Scientist: The target is serine acetyltransferase from Candidatus Fimimorpha faecalis, possibly just one domain of it: MQHSVTIGKLDTHDAPVIEENVFIGARAVILGNITIGKNSKIGAGAVVLTDVPPNCTAVGVPAKIIKRED

The starting binder is a nanobody: QVQLVESGGGLVQAGGSLRLSCAASGSLSSNNIMGWYRQAPGKQRELVAAISRSGSTYYADSVKGRFTLSRDNAKNTVYLQMNSLKPEDTAVYYCNVYDGVDYWGQGTQVTVSS

The two are predicted to dock like this:
Amino acid sequence: MQHSVTIGKLDTHDAPVIEENVFIGARAVILGNITIGKNSKIGAGAVVLTDVPPNCTAVGVPAKIIKRED
Amino acid sequence: QVQLVESGGGLVQAGGSLRLSCAASGSLSSNNIMGWYRQAPGKQRELVAAISRSGSTYYADSVKGRFTLSRDNAKNTVYLQMNSLKPEDTAVYYCNVYDGVDYWGQGTQVTVSS
């Protein structure tokens, strides 16, 4: 599945920053002026309201970090 | 450590309104989520609404258009305005703060009589 999910808001100044190698699961929603760190994974159906650090997996509604890979 | 103090619950007739408040004490990072969950007897705890520090909100479908979540960042306080209440809204409402880990309030009862 390629980038088939909602990426940010329509307003480009308020759009989320999606760093490299981020995987975004189906129907995930990323809201607000936040950053999704590189190599992170967003679970299917997740609603992300806060920054996700690099190398993390975030899932759920609201999304929470479930795995940190150092 | 973060402690949560909830207020505003009670008994109300269907169609009525209540306003819940939750004040967080202690230090929160700039990357936190505040919100409310609820749990009715015999049911799983469910998300009601969540709000980021910047004001981005998410509402459960069952409460959209009736409930409004807002926050005061200077006071680290979140407010849930509940309008057009239904008996199905009867539950214990728990304040939640997620700041890397979950912090939970002790819960406040909301009872909506028909």

Numbering each chain sequentially, with no antibody scheme, how does the binder sit?

Colleague: Every structure and outcome here is a prediction, not an experimental result. The binder's Ile33, Leu47, Ala50, Ser52 and Tyr58 cover a mostly hydrophobic patch formed by the target's Val47, Leu49, Thr50, Val61 and Pro62. In CDR1, Asn31 hydrogen-bonds to the backbone of target Asp51. In CDR3, Tyr98 and Asp102 meet a target strand at Lys64 and Ile65.

Scientist: Binder Ser52 in CDR2 rests against target Leu49, and Asn96 in CDR3 grazes target Lys64. If the design acquires S52Y and N96Q, which way would binding move?

Colleague: Sharply downward, most likely. The variant has no reliable predicted pose. Tyrosine may be too large beside Leu49, but this pair cannot separate the two mutations.

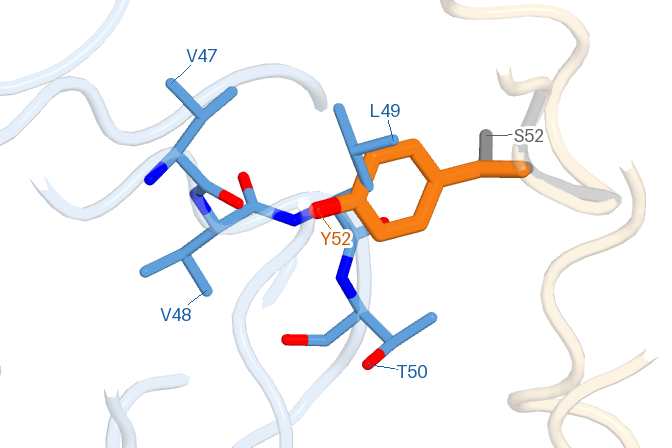
S52Y laid onto the earlier pose near target Val47, Val48, Leu49 and Thr50, with the old side chain gray, the new one orange and target residues blue. Only one of the repeated predictions is pictured each time, with dashes for its possible hydrogen bonds; only those that persist from model to model count as bonds in the text.

Scientist: Binder Ile33 in CDR1 touches target Leu49, Thr50 and Pro62. Will I33V, with S52V beside Leu49, let the binder engage more strongly?

Colleague: No, less strongly, by prediction. The pose changes: Val33 only brushes Leu49, and Val52 meets target Leu31 and Gly32. Shortening the isoleucine or branching the serine could each unsettle the fit.

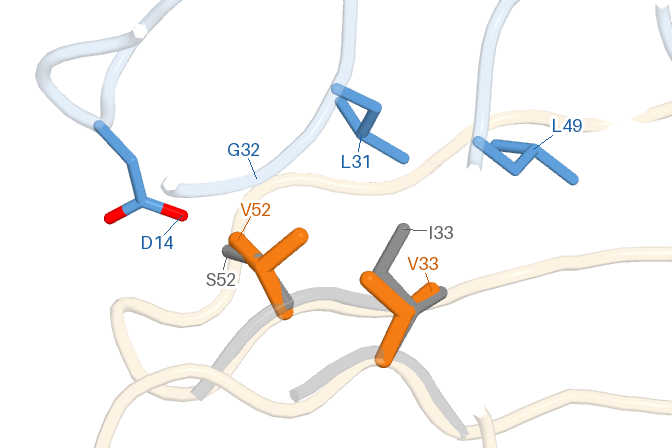
I33V and S52V near target Asp14, Leu31, Gly32 and Leu49, with the old binder laid onto the new pose.

Scientist: Binder Asn31 touches target Thr50 and bonds to the Asp51 backbone, while Thr57 in CDR2 skims target Leu31. True or false: N31P with T57V would cost some binding.

Colleague: True, binding is predicted to fall. Pro31 has no lasting target contact, and Val57 still only skims Leu31. Proline cannot donate a hydrogen bond and restricts the loop, making it the likelier cause.

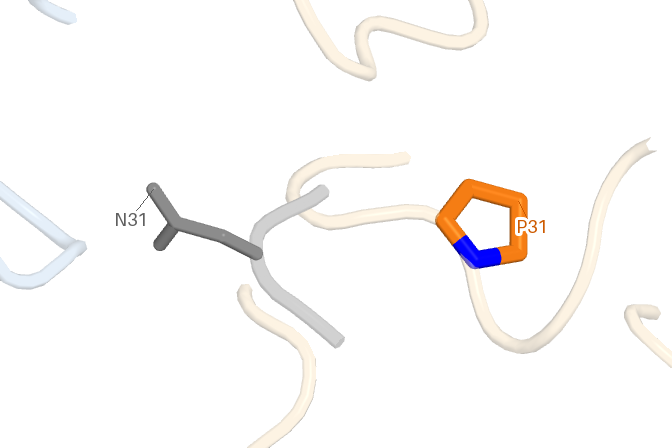
N31P with the old binder laid onto the new pose and no target residue close enough to draw.

Scientist: Take S52Y alone, replacing the serine against target Leu49. Does it raise, lower or preserve binding?

Colleague: It lowers predicted binding greatly, and again no dependable pose emerges. The tyrosine is therefore enough to do the damage, probably because the space fits only a small side chain.

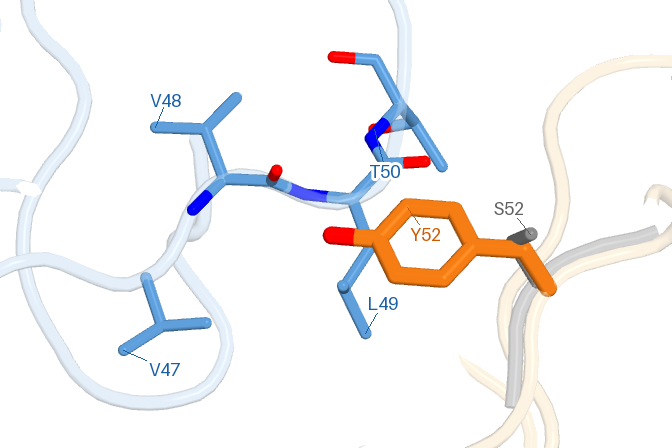
S52Y laid onto the earlier pose near target Val47, Val48, Leu49 and Thr50.

Scientist: Binder Tyr58 in CDR2 lies against target Val47 and Val61. Tyr98 lies along target Lys64 and hydrogen-bonds to the Ile65 backbone. Is the Y58L, Y98L variant predicted to bind more strongly?

Colleague: No, it appears to bind more weakly, and its placement is uncertain. Leucine at 98 has no polar group for that hydrogen bond, which may matter, though neither mutation is isolated.

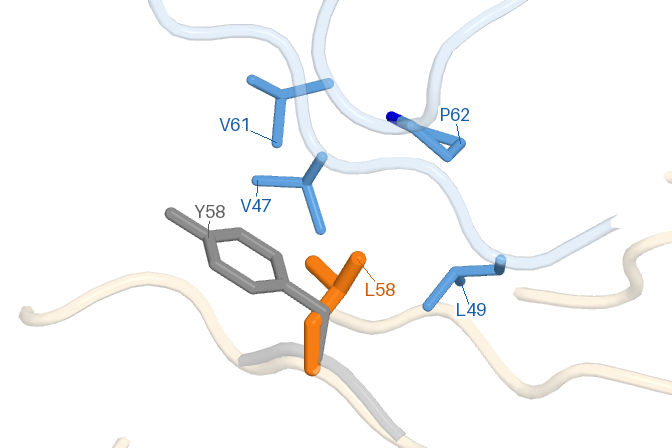
Y58L laid onto the earlier pose near target Val47, Leu49, Val61 and Pro62.

Scientist: Suppose the design acquires N31H, at the contact with target Thr50 and Asp51, and S52L, against Leu49. Where does binding go?

Colleague: Far downward, most likely, with no trustworthy pose. Leucine could crowd position 52 as tyrosine seems to, although the histidine may contribute. The starting sequence remains the working design.

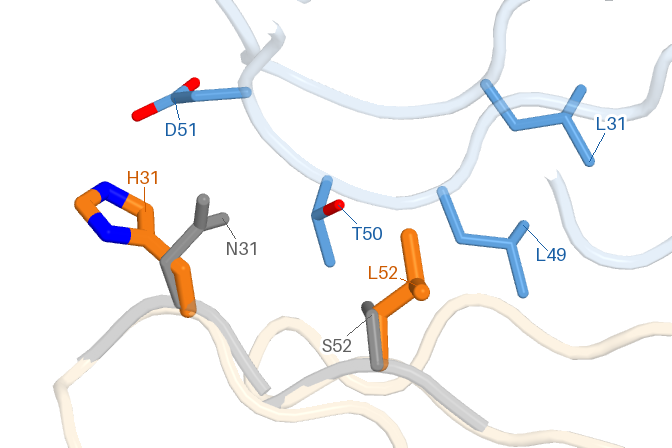
S52L and N31H laid onto the earlier pose near target Leu31, Leu49, Thr50 and Asp51.

Scientist: In CDR2, Ser54 has no persistent target contact, and Ser56 only grazes target Leu31, Gly32 and Leu49. Will S54K with S56N strengthen engagement?

Colleague: Yes, it is predicted to, and both mutations enter the working design. Lys54 hydrogen-bonds to the backbone of target Asn33. Asn56 bonds to the backbones of Leu31 and Leu49 and nestles against Leu49. The longer side chains seem to reach backbone groups that the serines could not, though their separate shares are unknown.

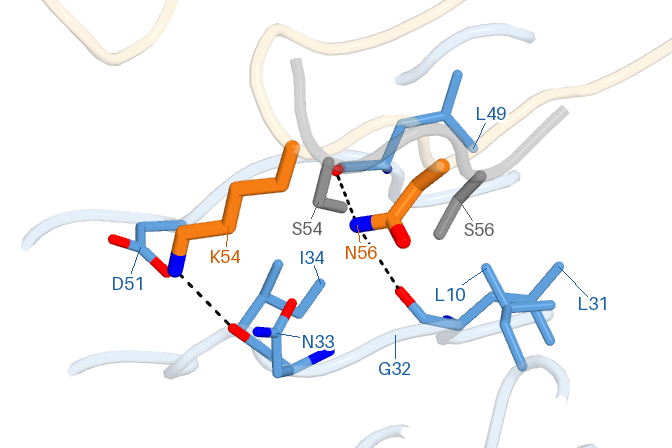
S56N and S54K near target Leu10, Leu31, Gly32, Asn33, Ile34, Leu49 and Asp51.

Scientist: Binder Ala50 in CDR2 touches target Pro62. True or false: A50V would cost some binding.

Colleague: False; predicted binding is retained at about the same level. Val50 reaches Leu49 as well as Pro62, so there seems to be room, but the added contact brings no clear gain. The working design keeps alanine.

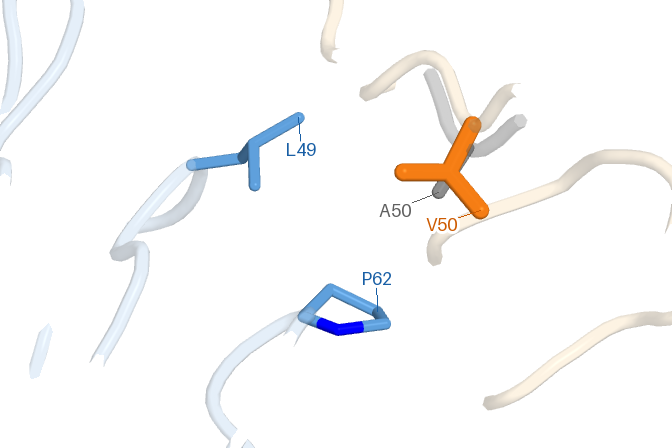
A50V near target Leu49 and Pro62.

Scientist: Binder Ile51 in CDR2 just brushes target Leu49, and Tyr98 holds Lys64 and the Ile65 backbone. Does I51M with Y98E raise, lower or preserve binding?

Colleague: It lowers it greatly in the prediction. Met51 stays marginal. Glu98 still touches Lys64 but lacks the Ile65 bond, and binder Ala50 loses Pro62. Losing the tyrosine is the likelier cause, and an opposite charge near the lysine apparently does not compensate.

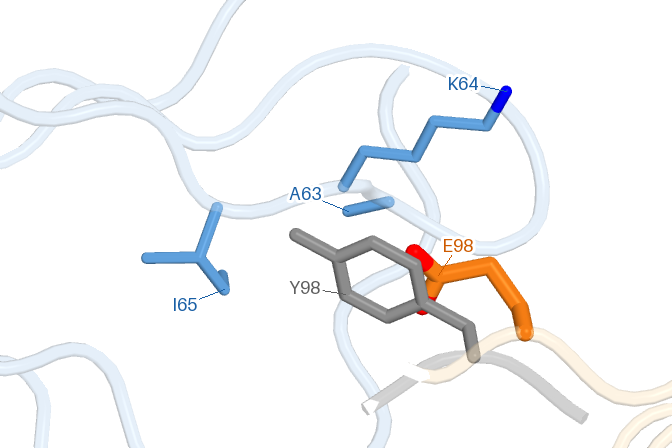
Y98E near target Ala63, Lys64 and Ile65.

Scientist: Binder Asn31 bonds to the backbone of target Asp51. Is the N31Q variant predicted to bind more strongly?

Colleague: No, it appears comparable. Gln31 keeps the backbone bond and adds further hydrogen bonding and close contact with Asp51. Its extra flexibility may offset those gains. Asparagine stays.

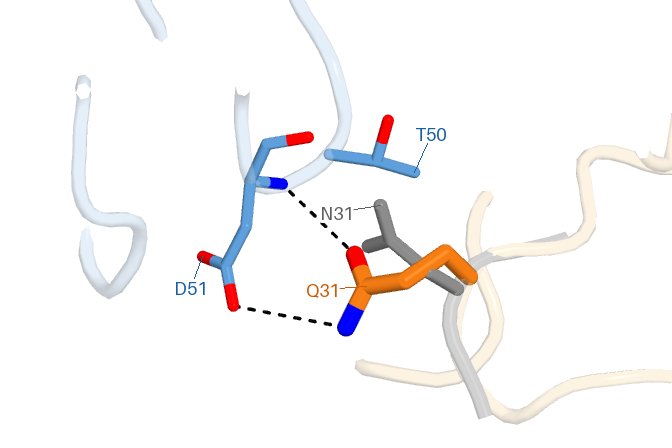
N31Q near target Thr50 and Asp51.

Scientist: Binder Asn56 bonds to the backbones of target Leu31 and Leu49. If the working design acquires N56E, which way would binding move?

Colleague: Downward, most likely. Glu56 lies against Leu31 and Gly32 but loses the backbone bonds. An amide can both donate and accept hydrogen bonds, whereas a carboxylate only accepts, which plausibly suits this backbone poorly.

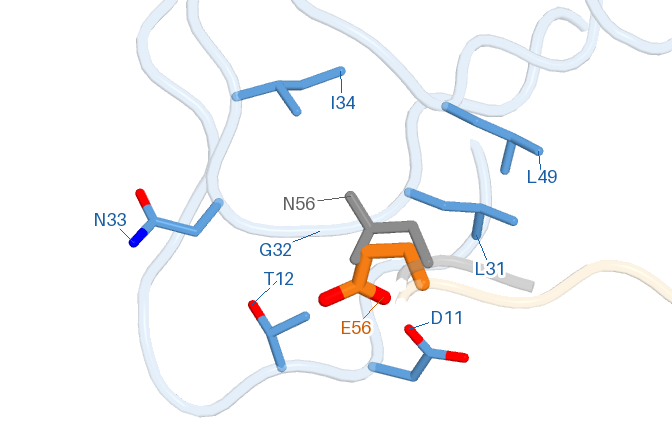
N56E near target Asp11, Thr12, Leu31, Gly32, Asn33, Ile34 and Leu49.

Scientist: In the working design, Tyr58 covers target Val47, Leu49 and Val61, while Tyr98 meets Lys64 and Ile65. Will Y58N with Y98T give stronger engagement?

Colleague: No, much weaker engagement is predicted. Asn58 keeps Val47 and Leu49 but loses Val61, and Thr98 keeps Lys64 but loses the Ile65 bond. A polar amide on a hydrophobic patch and a threonine too short for the strand could both contribute.

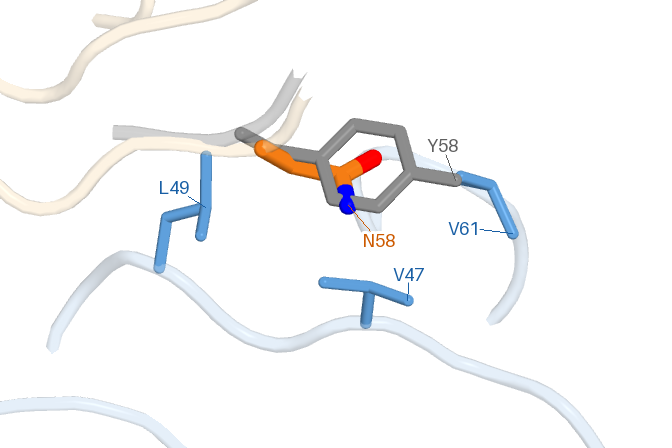
Y58N near target Val47, Leu49 and Val61.

Scientist: Binder Asp102 forms a salt bridge with target Lys64. True or false: D102Y would cost some binding.

Colleague: True, a large loss is predicted. Tyr102 makes only glancing contact with Pro62 and Lys64. Elsewhere, binder Asn31 loses its bond to Asp51 and Ala50 loses Pro62, suggesting that the salt bridge helps seat the whole binder.

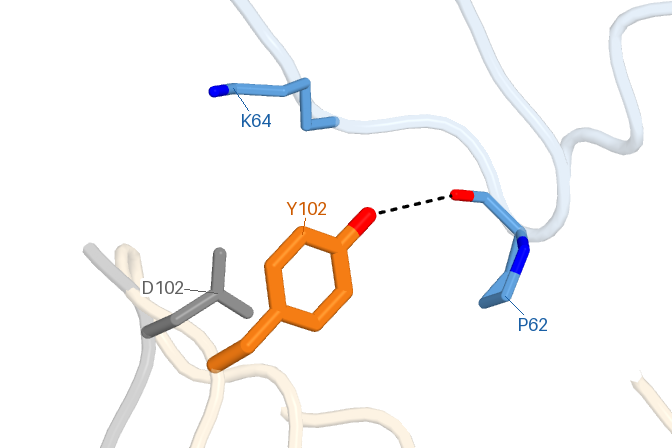
D102Y near target Pro62 and Lys64.

Scientist: Binder Lys54 bonds to the backbone of target Asn33, and Asn96 sits at the fringe of target Lys64. Does K54R with N96K raise, lower or preserve binding?

Colleague: It lowers predicted binding. Arg54 keeps the Asn33 bond and gains a salt bridge with target Asp51, but Lys96 puts a positive charge close to Lys64. That repulsion probably dominates, leaving the value of arginine alone unknown.

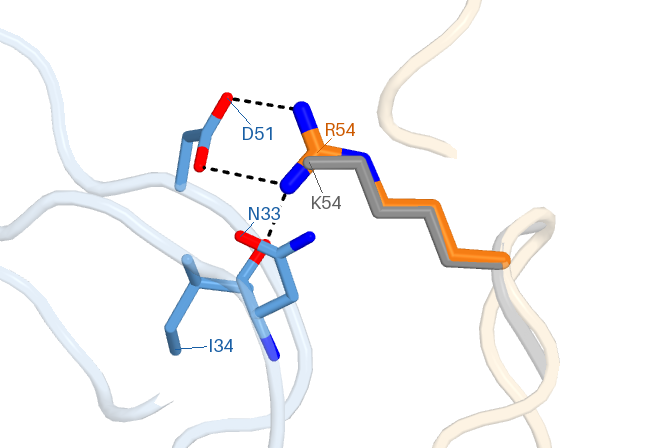
K54R near target Asn33, Ile34 and Asp51.

Scientist: Binder Ile51 grazes target Leu49, and Ser52 rests against it. Is the I51L, S52W variant predicted to bind more strongly?

Colleague: No, it appears to bind far more weakly, with no credible pose. Tryptophan fits the pattern of bulk faring badly at 52, though I51L is not tested separately.

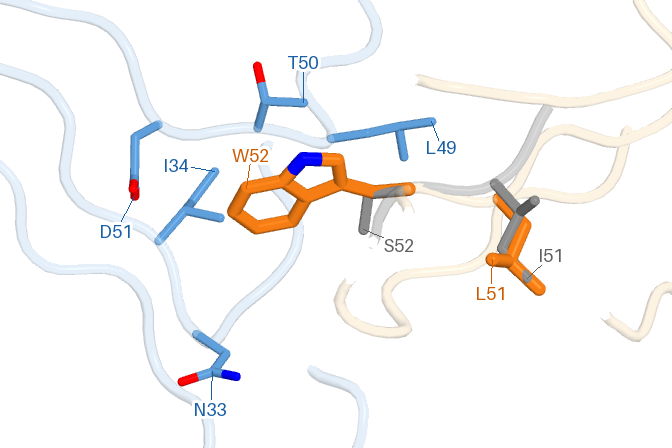
S52W and I51L near target Asn33, Ile34, Leu49, Thr50 and Asp51.

Scientist: Binder Tyr58 spans target Val47, Leu49 and Val61. If the working design acquires Y58V, where does binding go?

Colleague: Upward, most likely, and the mutation is kept. Val58 touches the same residues, so the contacts alone do not explain the gain. A compact hydrophobic side chain may simply fit more comfortably. Since the ring is dispensable here, the earlier Y58L, Y98L loss may owe more to position 98.

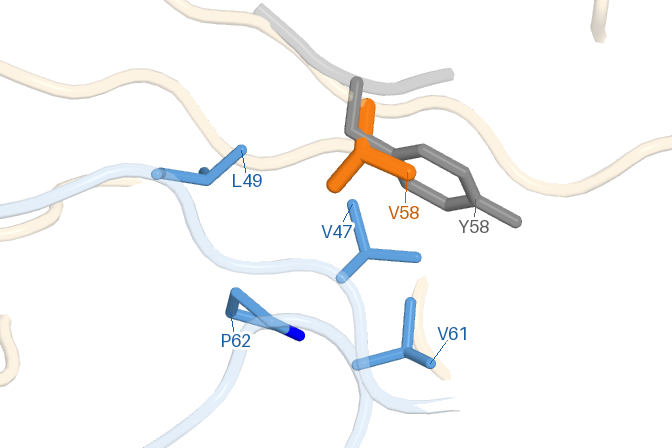
Y58V near target Val47, Leu49, Val61 and Pro62.

Scientist: Which design is best overall?

Colleague: The one carrying S54K, S56N and Y58V, which has a confidently modelled interface and is predicted to bind far better than the start: QVQLVESGGGLVQAGGSLRLSCAASGSLSSNNIMGWYRQAPGKQRELVAAISRKGNTVYADSVKGRFTLSRDNAKNTVYLQMNSLKPEDTAVYYCNVYDGVDYWGQGTQVTVSS

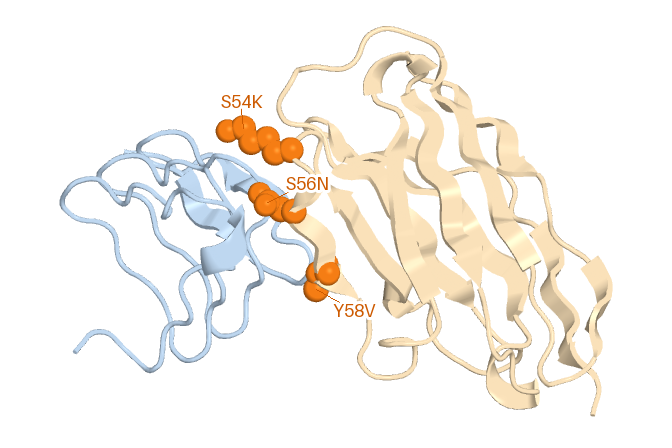
The whole final complex, with the target pale blue, the binder pale orange and side chains that differ from the start as orange spheres.

Scientist: What does this target want from a binder?

Colleague: The predictions favor a close hydrophobic fit surrounded by polar anchors. Over the target's Val47, Leu49, Val61 and Pro62, that means binder Ile33 and Leu47, alanine or valine at 50, a small serine at 52 and a compact valine at 58. Around that patch, they favor hydrogen bonds to the target's backbone: asparagine or glutamine at 31 for Asp51, Lys54 for Asn33, Asn56 for Leu31 and Leu49, and Tyr98 for Ile65. Binder Asp102 supplies the negative charge for target Lys64.

They argue against bulk at 52, glutamate at 56 and giving up the salt bridge at 102. From paired mutations, and so less certainly, they also disfavor shortening Ile33, proline at 31, replacing Tyr98 and a positive charge at 96.